The binder covered a largely helical surface of a DUF86 domain-containing protein from the Bacteroidota/Chlorobiota group, where a hydrophobic patch is bordered by acidic side chains. The starting design, a 68-residue minibinder, met this surface with helices 1 and 4.

Target sequence: MSKRDDRLLLQDMAEAVDKILRYTEGRSFDQWQGDEFLQDAVIRNFEVIGEACRHLSHALTREHPDIDWGGIRDFRNLLVHEYFGVDATIVWEILSTDLPKLRTRLHELVGR

Starting binder sequence: MRREFVRRAVRAISNNASEEEVAEILRSYLGPEDEDPIDEFVEAYEENRDNHIAVYLLLMRFLREVEQ

Predicted structure:
């Protein structure tokens, strides 16, 4: 993997995170819980994030050990393993805790 | 309530809360006298606490186990 390939992958990840946060902006938990189309759109973007992360070079991930790259890859496993039983409440809370932190770091990496 | 439990649990995990704090949150959901699922979770939490996503998977398994 080249540094240019890593940059494109990071851009894909950042764009997917931005979409998730934009899609859920201004929504309540009740609206989230009752909106299967929104949930599916969010889940699809988590899959994009995890898939792109799998292709990042080891050099990039070693350079930034503060980011939980293993955990980001596991987002896909979280969603795929639990596809028909995905816990909407846990996903909703991740959107307010871990996802904004990831957005900040991805945009920093892309902007360098 | 389930939503409030999940909120407390996810926040505690994301802030790397102590095993004792996490156990207390789990007890608040299960009620008194069912320590076995809590002990199992806390042991796994202790082993995996640096990987929040792994712990969120553990939390989903905990909920599935205790809610069946």
């Amino acid at each position: 993997m080249s540094k240019r390939d890593d940059r494109l992958l990071l851009q894909d990840m950042a764009e997917a995170v931005d979409k998730i946060l934009r899609y859920t902006e201004g929504r309540s938990f009740d609206q989230w819980q009752g909106d299967e189309f929104l949930q599916d759109a969010v889940i699809r973007n988590f899959e994009v994030i995890g898939e792109a992360c799998r292709h990042l070079s080891h050099a990039l991930t070693r350079e930034h050990p503060d980011i939980d790259w293993g955990g980001i890859r596991d987002f896909r496993n979280l969603l795929v393993h639990e596809y028909f039983g995905v816990d909407a409440t846990i996903v909703w809370e991740i959107l307010s805790t871990d996802l904004p932190k990831l957005r900040t770091r991805l945009h920093e990496l892309v902007g360098r | 309530m389930r939503r409030e439990f999940v909120r407390r649990a996810v926040r505690a995990i994301s802030n790397n809360a102590s095993e004792e704090e996490v156990a207390e949150i789990l007890r608040s959901y299960l009620g008194p006298e069912d320590e076995d699922p809590i002990d199992e979770f806390v042991e796994a939490y202790e082993e995996n606490r640096d990987n929040h996503i792994a712990v969120y998977l553990l939390l989903m398994r905990f909920l599935r186990e205790v809610e069946q």

All structures and outcomes were computed, and none was confirmed by experiment. Each variant was made from, and compared with, the current lead, initially the starting design. Residues belong to the binder unless assigned to the target.

## Variant 1: Leu59Ala and Arg64Lys

In helix 4, Leu59 rested against target Ile90, and Arg64 formed a salt bridge with target Glu82. Substituting alanine and lysine was predicted to weaken binding, and the starting design was kept. The variant could not be placed reliably on the target, so lost packing and a shorter basic side chain remained only possible causes.

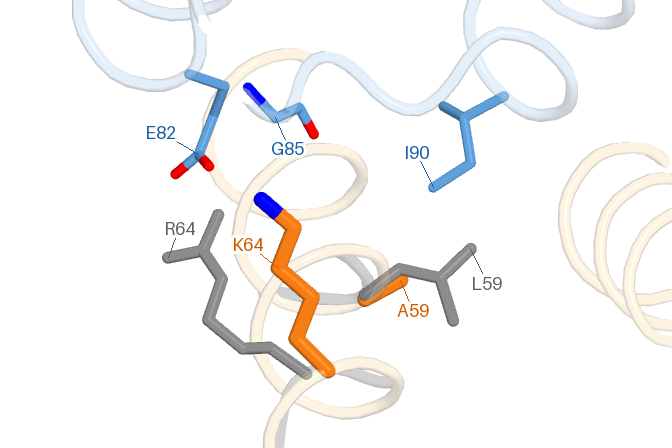
Leu59Ala and Arg64Lys are overlaid on the earlier pose near target Glu82 and Ile90, with old side chains gray, new ones orange and target residues blue. Dashes in these pictures mark polar contacts in a single prediction; the description keeps to bonds found in a majority of the models.

## Variant 2: Val10Tyr and Met60Ala

Val10 in helix 1 touched target Glu93 and Thr97, while Met60 in helix 4 lay against target Leu78, Asp87 and Ile90. Predicted binding was roughly preserved, and the lead did not change. Tyr10 contacted target Glu93 and Ile94 and hydrogen-bonded to target Asp98, which Tyr56 released. Ala60 hardly reached the target, so gains and losses may have cancelled.

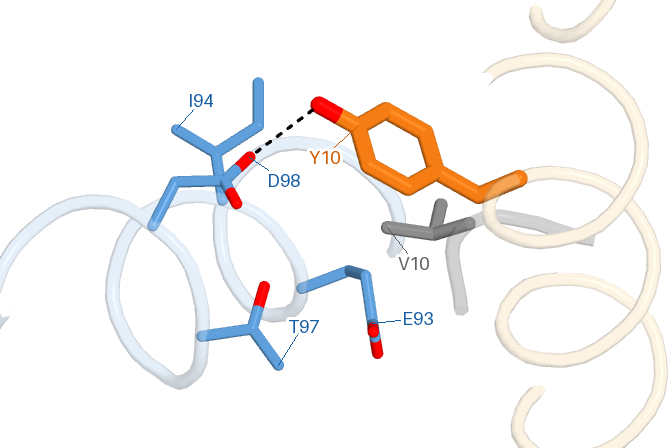
Val10Tyr is shown with target Glu93, Ile94, Thr97 and Asp98.

## Variant 3: Asp50Asn and Leu59Ile

Asp50, in a loop, had no consistent target contact, whereas Leu59 touched target Ile90. With this pair, computed binding went down, and neither substitution was kept. No dependable binding geometry emerged. Isoleucine branches closer to the backbone than leucine and may have suited the helix less well, but its effect was not isolated.

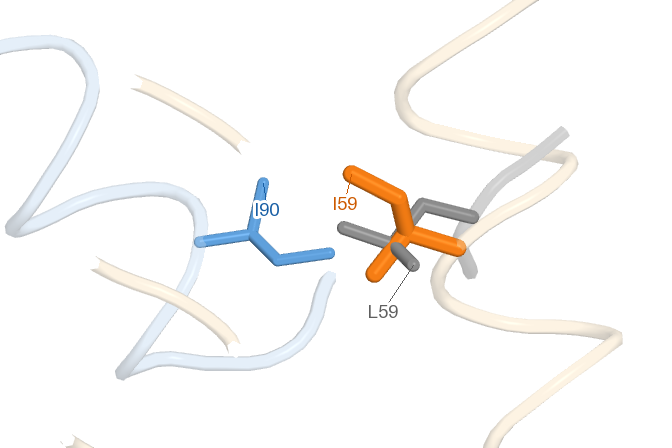
Leu59Ile is shown beside target Ile90.

## Variant 4: His52Thr and Met60Gln

His52, at the start of helix 4, grazed target Asp68 and Asp98, and Met60 contacted target Leu78, Asp87 and Ile90. This variant's modelled binding was stronger than that of the current lead, which it replaced.

Gln60 hydrogen-bonded to target Glu82 and the backbone of target Asp87 while still touching target Ile90. Thr52 remained peripheral, and Ser14 gained a hydrogen bond to target Asp98. Glutamine plausibly helped by combining a reach like methionine's with a polar tip, although threonine may also have contributed.

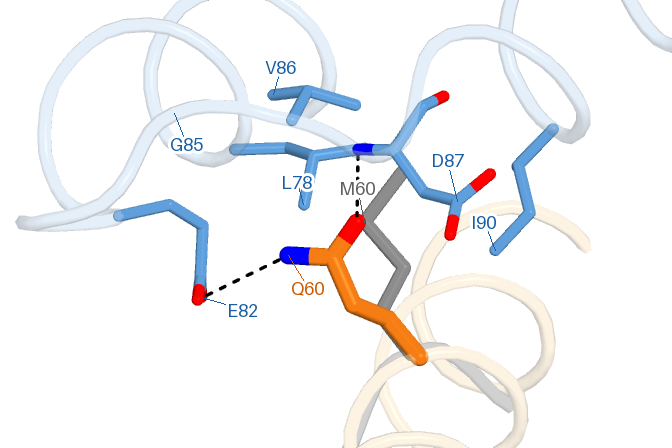
Met60Gln is shown with target Leu78, Glu82, Asp87 and Ile90.

## Variant 5: Leu63Asn

Leu63 in helix 4 sat against target Ile90. Here asparagine lowered predicted binding and was not carried forward. The binder's placement became uncertain. A short polar amide probably replaced leucine poorly, both as a hydrophobic partner and as a helix former.

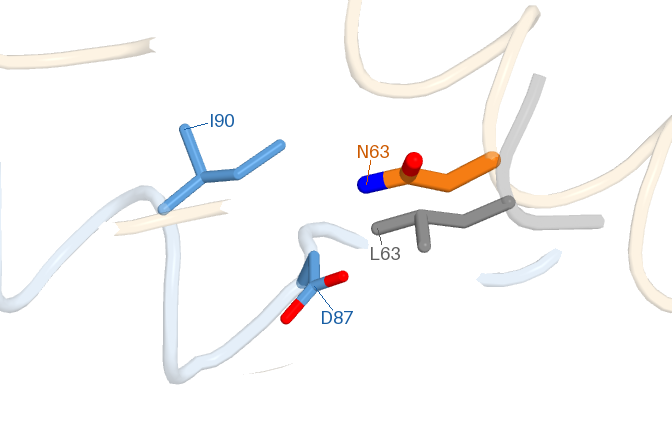
Leu63Asn is shown near target Asp87 and Ile90.

## Variant 6: Tyr56Lys and Glu65Lys

In helix 4, Tyr56 touched target Ile94 and hydrogen-bonded to target Asp98, while Glu65 had no regular partner on the target. The two lysines greatly strengthened predicted binding, and this variant became the current lead.

Lys56 kept the contact with target Ile94 and formed a salt bridge with target Asp98. Ile53 gained contacts with target Asp68 and Asp98, and Leu57 with target Phe75, although Arg2 and Ser14 lost hydrogen bonds and Leu63 drew away from target Ile90. Lysine appeared to suit position 56 by offering both a hydrocarbon stem and a positive charge. Lys65 stayed out of contact but may have added attraction to the acidic surface.

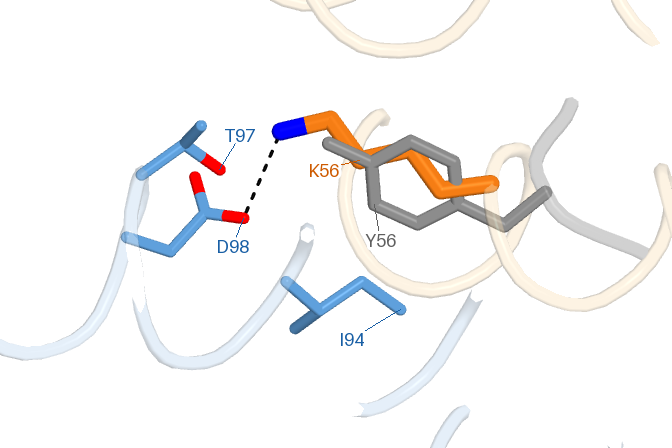
Tyr56Lys is shown with target Ile94, Thr97 and Asp98.

## Variant 7: Leu63Met

Leu63 now only brushed target Asp87 and Ile90. Methionine was predicted to make binding neither appreciably stronger nor weaker, so leucine stayed. Met63 made the same marginal contacts, suggesting that a flexible hydrophobic side chain of similar size was tolerated.

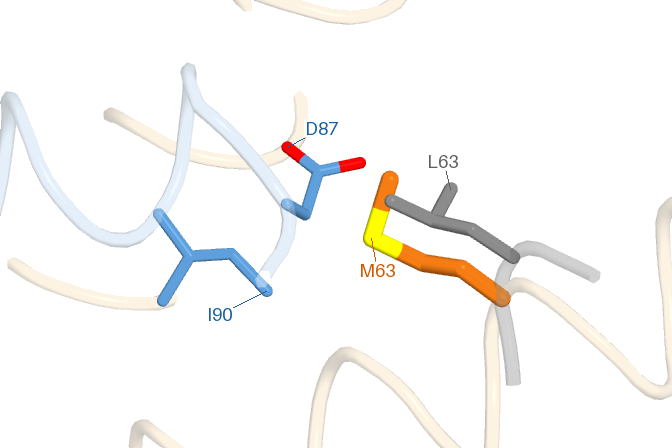
Leu63Met is shown near target Asp87 and Ile90.

## Variant 8: Ser14Asp and Lys56Tyr

Ser14 in helix 1 lightly touched target Thr97, while Lys56 lay on target Ile94 and paired with target Asp98. Computed binding was severely impaired, and the lead was retained. Tyr56 offered a hydrogen bond in place of the salt bridge, and Asp14 brought a negative charge close to target Asp98. Ile53 and Leu57 lost the contacts gained in variant 6. Less attraction and added repulsion probably outweighed new contacts elsewhere, including a salt bridge from Arg3 to target Glu93.

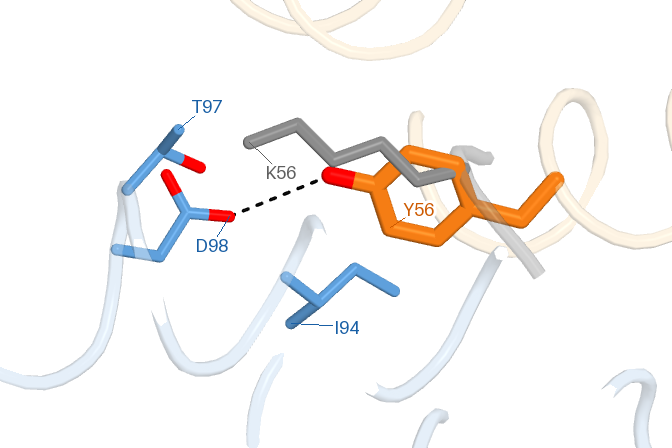
Lys56Tyr is shown with target Ile94, Thr97 and Asp98.

## Variant 9: Ala54Asn and Gln60His

Ala54 in helix 4 scarcely reached target Gly71 and Asp74. Gln60 touched target Val86 and hydrogen-bonded to the target backbone at Gly85 and Asp87. With these substitutions, predicted binding fell sharply, and both were dropped. Asn54 made only faint contacts. His60 lay against target Leu78, Val86 and Ile90 without the backbone hydrogen bonds, suggesting that its ring could not reproduce the geometry of glutamine's amide.

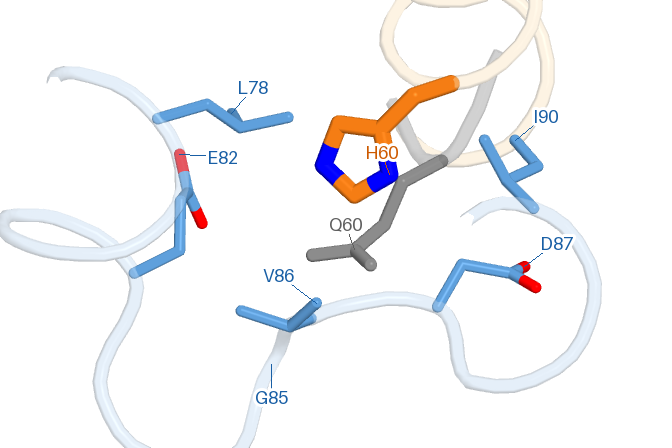
Gln60His is shown with target Leu78, Gly85, Val86, Asp87 and Ile90.

## Variant 10: Val10Ile and Leu57Gln

Val10 contacted target Glu93, and Leu57 in helix 4 leaned on target Phe75. The variant's modelled binding was far weaker than that of the current lead, which stood. Its position on the target was unresolved. Placing a polar amide in the hydrophobic patch seemed the likelier cause, though a cost from Ile10 could not be excluded.

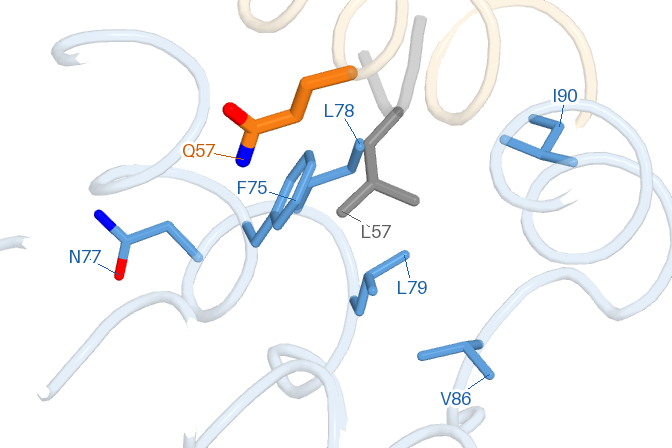
Leu57Gln is shown with target Phe75, Leu78, Val86 and Ile90.

## Variant 11: Ile53Val and Arg64Ser

Ile53 in helix 4 contacted target Asp68, Gly71 and Asp98, its backbone hydrogen-bonding to the first. Arg64 paired with target Glu82 and bonded to the backbone of target Gly85. Here the substitutions greatly lowered predicted binding and were not kept. Val53 retained only target Gly71, and Ser64 had no lasting contact. Shorter side chains probably loosened both ends of helix 4, despite a new hydrogen bond from Asn51 to target Asp74.

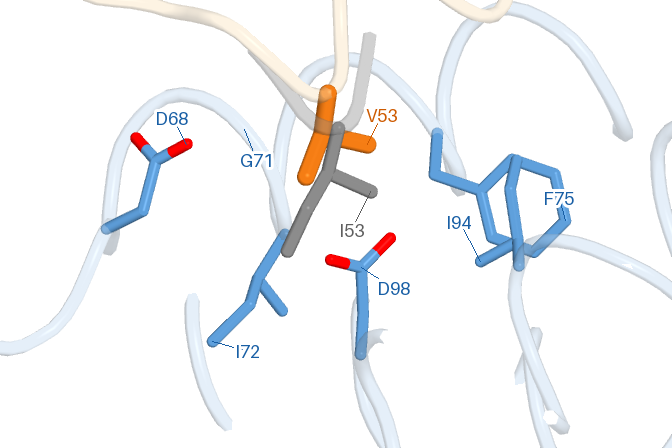
Ile53Val is shown with target Asp68, Gly71, Phe75 and Asp98.

## Variant 12: Arg3Phe and Leu59Ile

Arg3 in helix 1 lay against target Phe29 and Thr89, and Leu59 against target Ile90. The pair weakened computed binding, leaving the lead unchanged. Phe3 kept only target Phe29, while Ile59 still met target Ile90. Losing a contact and a positive charge may have mattered, but Leu59Ile had also accompanied the decline in variant 3.

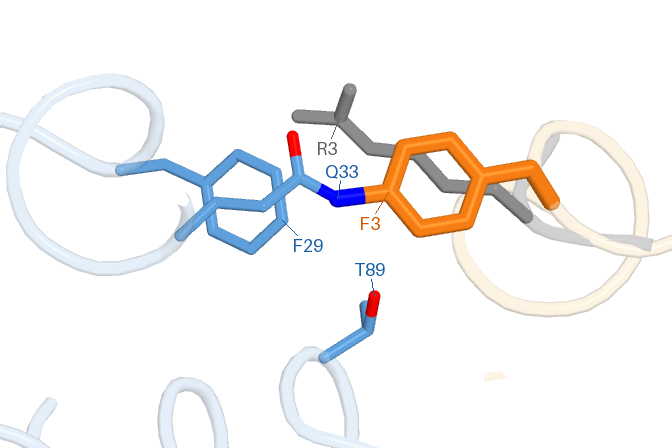
Arg3Phe is shown near target Phe29, Gln33 and Thr89, with the old binder overlaid on the new pose.

## Variant 13: Leu58Lys and Leu63Phe

In helix 4, Leu58 made no persistent target contact, and Leu63 skimmed target Asp87 and Ile90. The prediction gave reason to expect weaker binding, and the variant was set aside. Lys58 stayed off the target, Phe63 grazed target Ile90, and Arg3 gained a salt bridge with target Glu93. These contacts did not explain the decline.

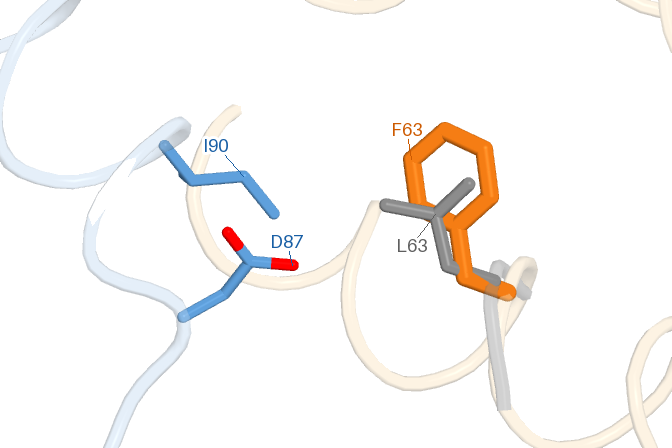
Leu63Phe is shown near target Asp87 and Ile90.

## Variant 14: Val10Leu

Val10 rested on target Glu93. Predicted binding was improved with leucine, and this variant became the current lead. Leu10 reached target Thr89 and Ile90 as well as Glu93. The gain belonged to this substitution alone and probably came from broader packing along the target helix.

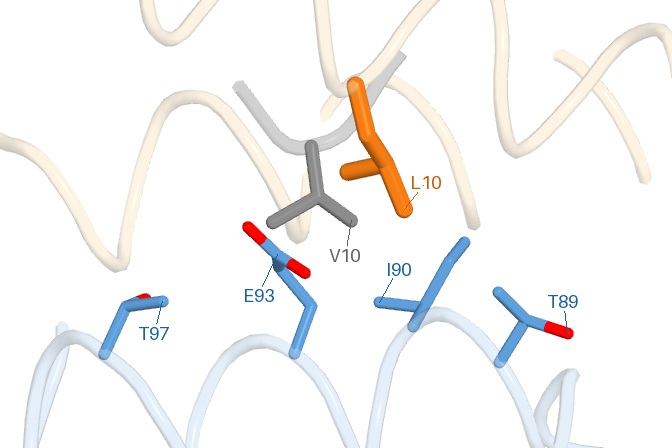
Val10Leu is shown with target Thr89, Ile90, Glu93 and Thr97.

## Variant 15: Ala54Met and Leu57Val

In the current lead, the Ala54 backbone hydrogen-bonded to target Asp68, and Leu57 touched target Asp74 and Phe75. With this pair, modelled binding went up, and both substitutions were carried forward.

Met54 kept the backbone bond and spread over target Gly70, Gly71 and Asp74, while Val57 added target Leu78. Gln60 also reached target Leu78, and Arg61 formed a salt bridge with target Asp74, although Ile53 left target Ile94. Methionine may have filled the space above the glycines while the smaller valine let the helix settle, but their effects were not separated.

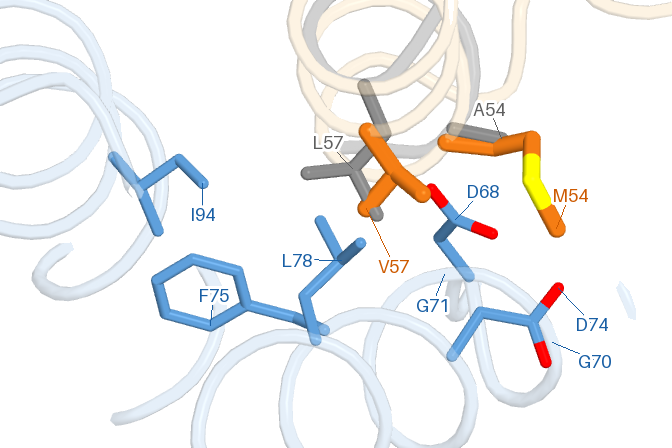
Ala54Met and Leu57Val are shown with target Gly70, Gly71, Asp74, Phe75 and Leu78.

## Variant 16: Leu10Asn and Ile53Arg

Leu10 contacted target Thr89 and Glu93. Ile53 lay against target Gly71 and Asp98, with its backbone bonded to target Asp68. The substitutions greatly weakened predicted binding, and the lead was retained. No reliable complex emerged. Losing hydrophobic packing on both helices was a plausible cause, even with an acidic target residue near position 53.

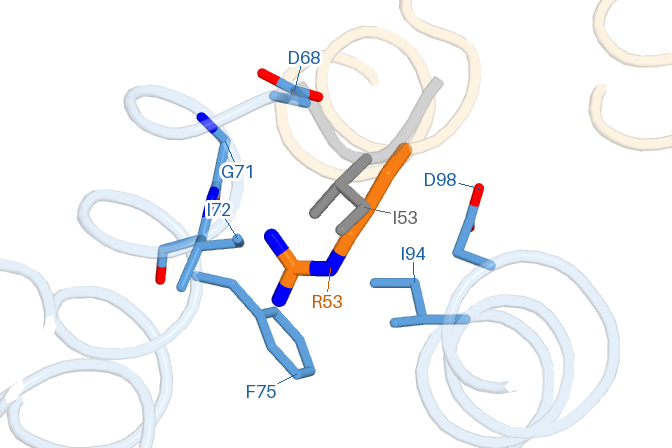
Ile53Arg is overlaid on the earlier pose near target Asp68, Gly71, Phe75 and Asp98.

## The best design and the target's preferences

Variant 15 was the best overall, with far stronger predicted binding than the starting design and a confidently modelled interface. It carried Val10Leu, His52Thr, Ala54Met, Tyr56Lys, Leu57Val, Met60Gln and Glu65Lys.

Final binder sequence: MRREFVRRALRAISNNASEEEVAEILRSYLGPEDEDPIDEFVEAYEENRDNTIMVKVLLQRFLRKVEQ

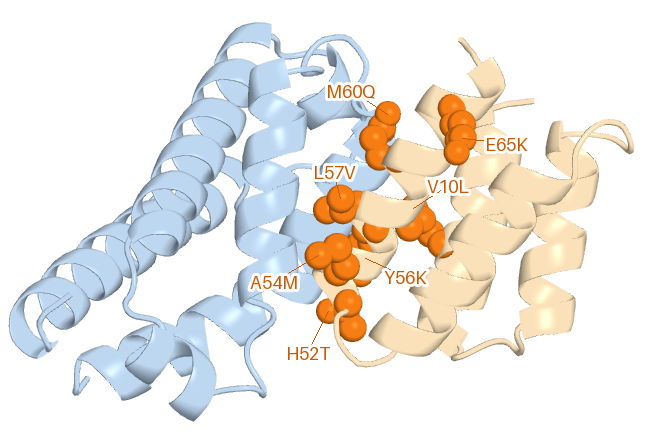
The final complex is shown with the target pale blue, the binder pale orange and the side chains that differ from the start as orange spheres.

The predictions favored aliphatic packing surrounded by basic side chains, mostly on helix 4. Ile53 and Met54 covered the area around target Gly71, Val57 met target Phe75 and Leu78, Leu59 and Val6 met target Ile90, and Leu10 spanned target Thr89 and Glu93. Around them, Lys56, Arg61, Arg64 and Arg2 paired with target Asp98, Asp74, Glu82 and Asp87, respectively. Position 60 appeared best served by glutamine, whose amide reached the target's loop backbone at Gly85 and Asp87.

The predictions disfavored variants with strongly polar side chains at positions 10, 53, 57 or 63, an acid near target Asp98, shorter side chains at 53 and 64, or replacements for Leu59. Most of these substitutions came in pairs, so the evidence was most direct for leucine over valine at position 10 and for leucine or methionine over asparagine at position 63.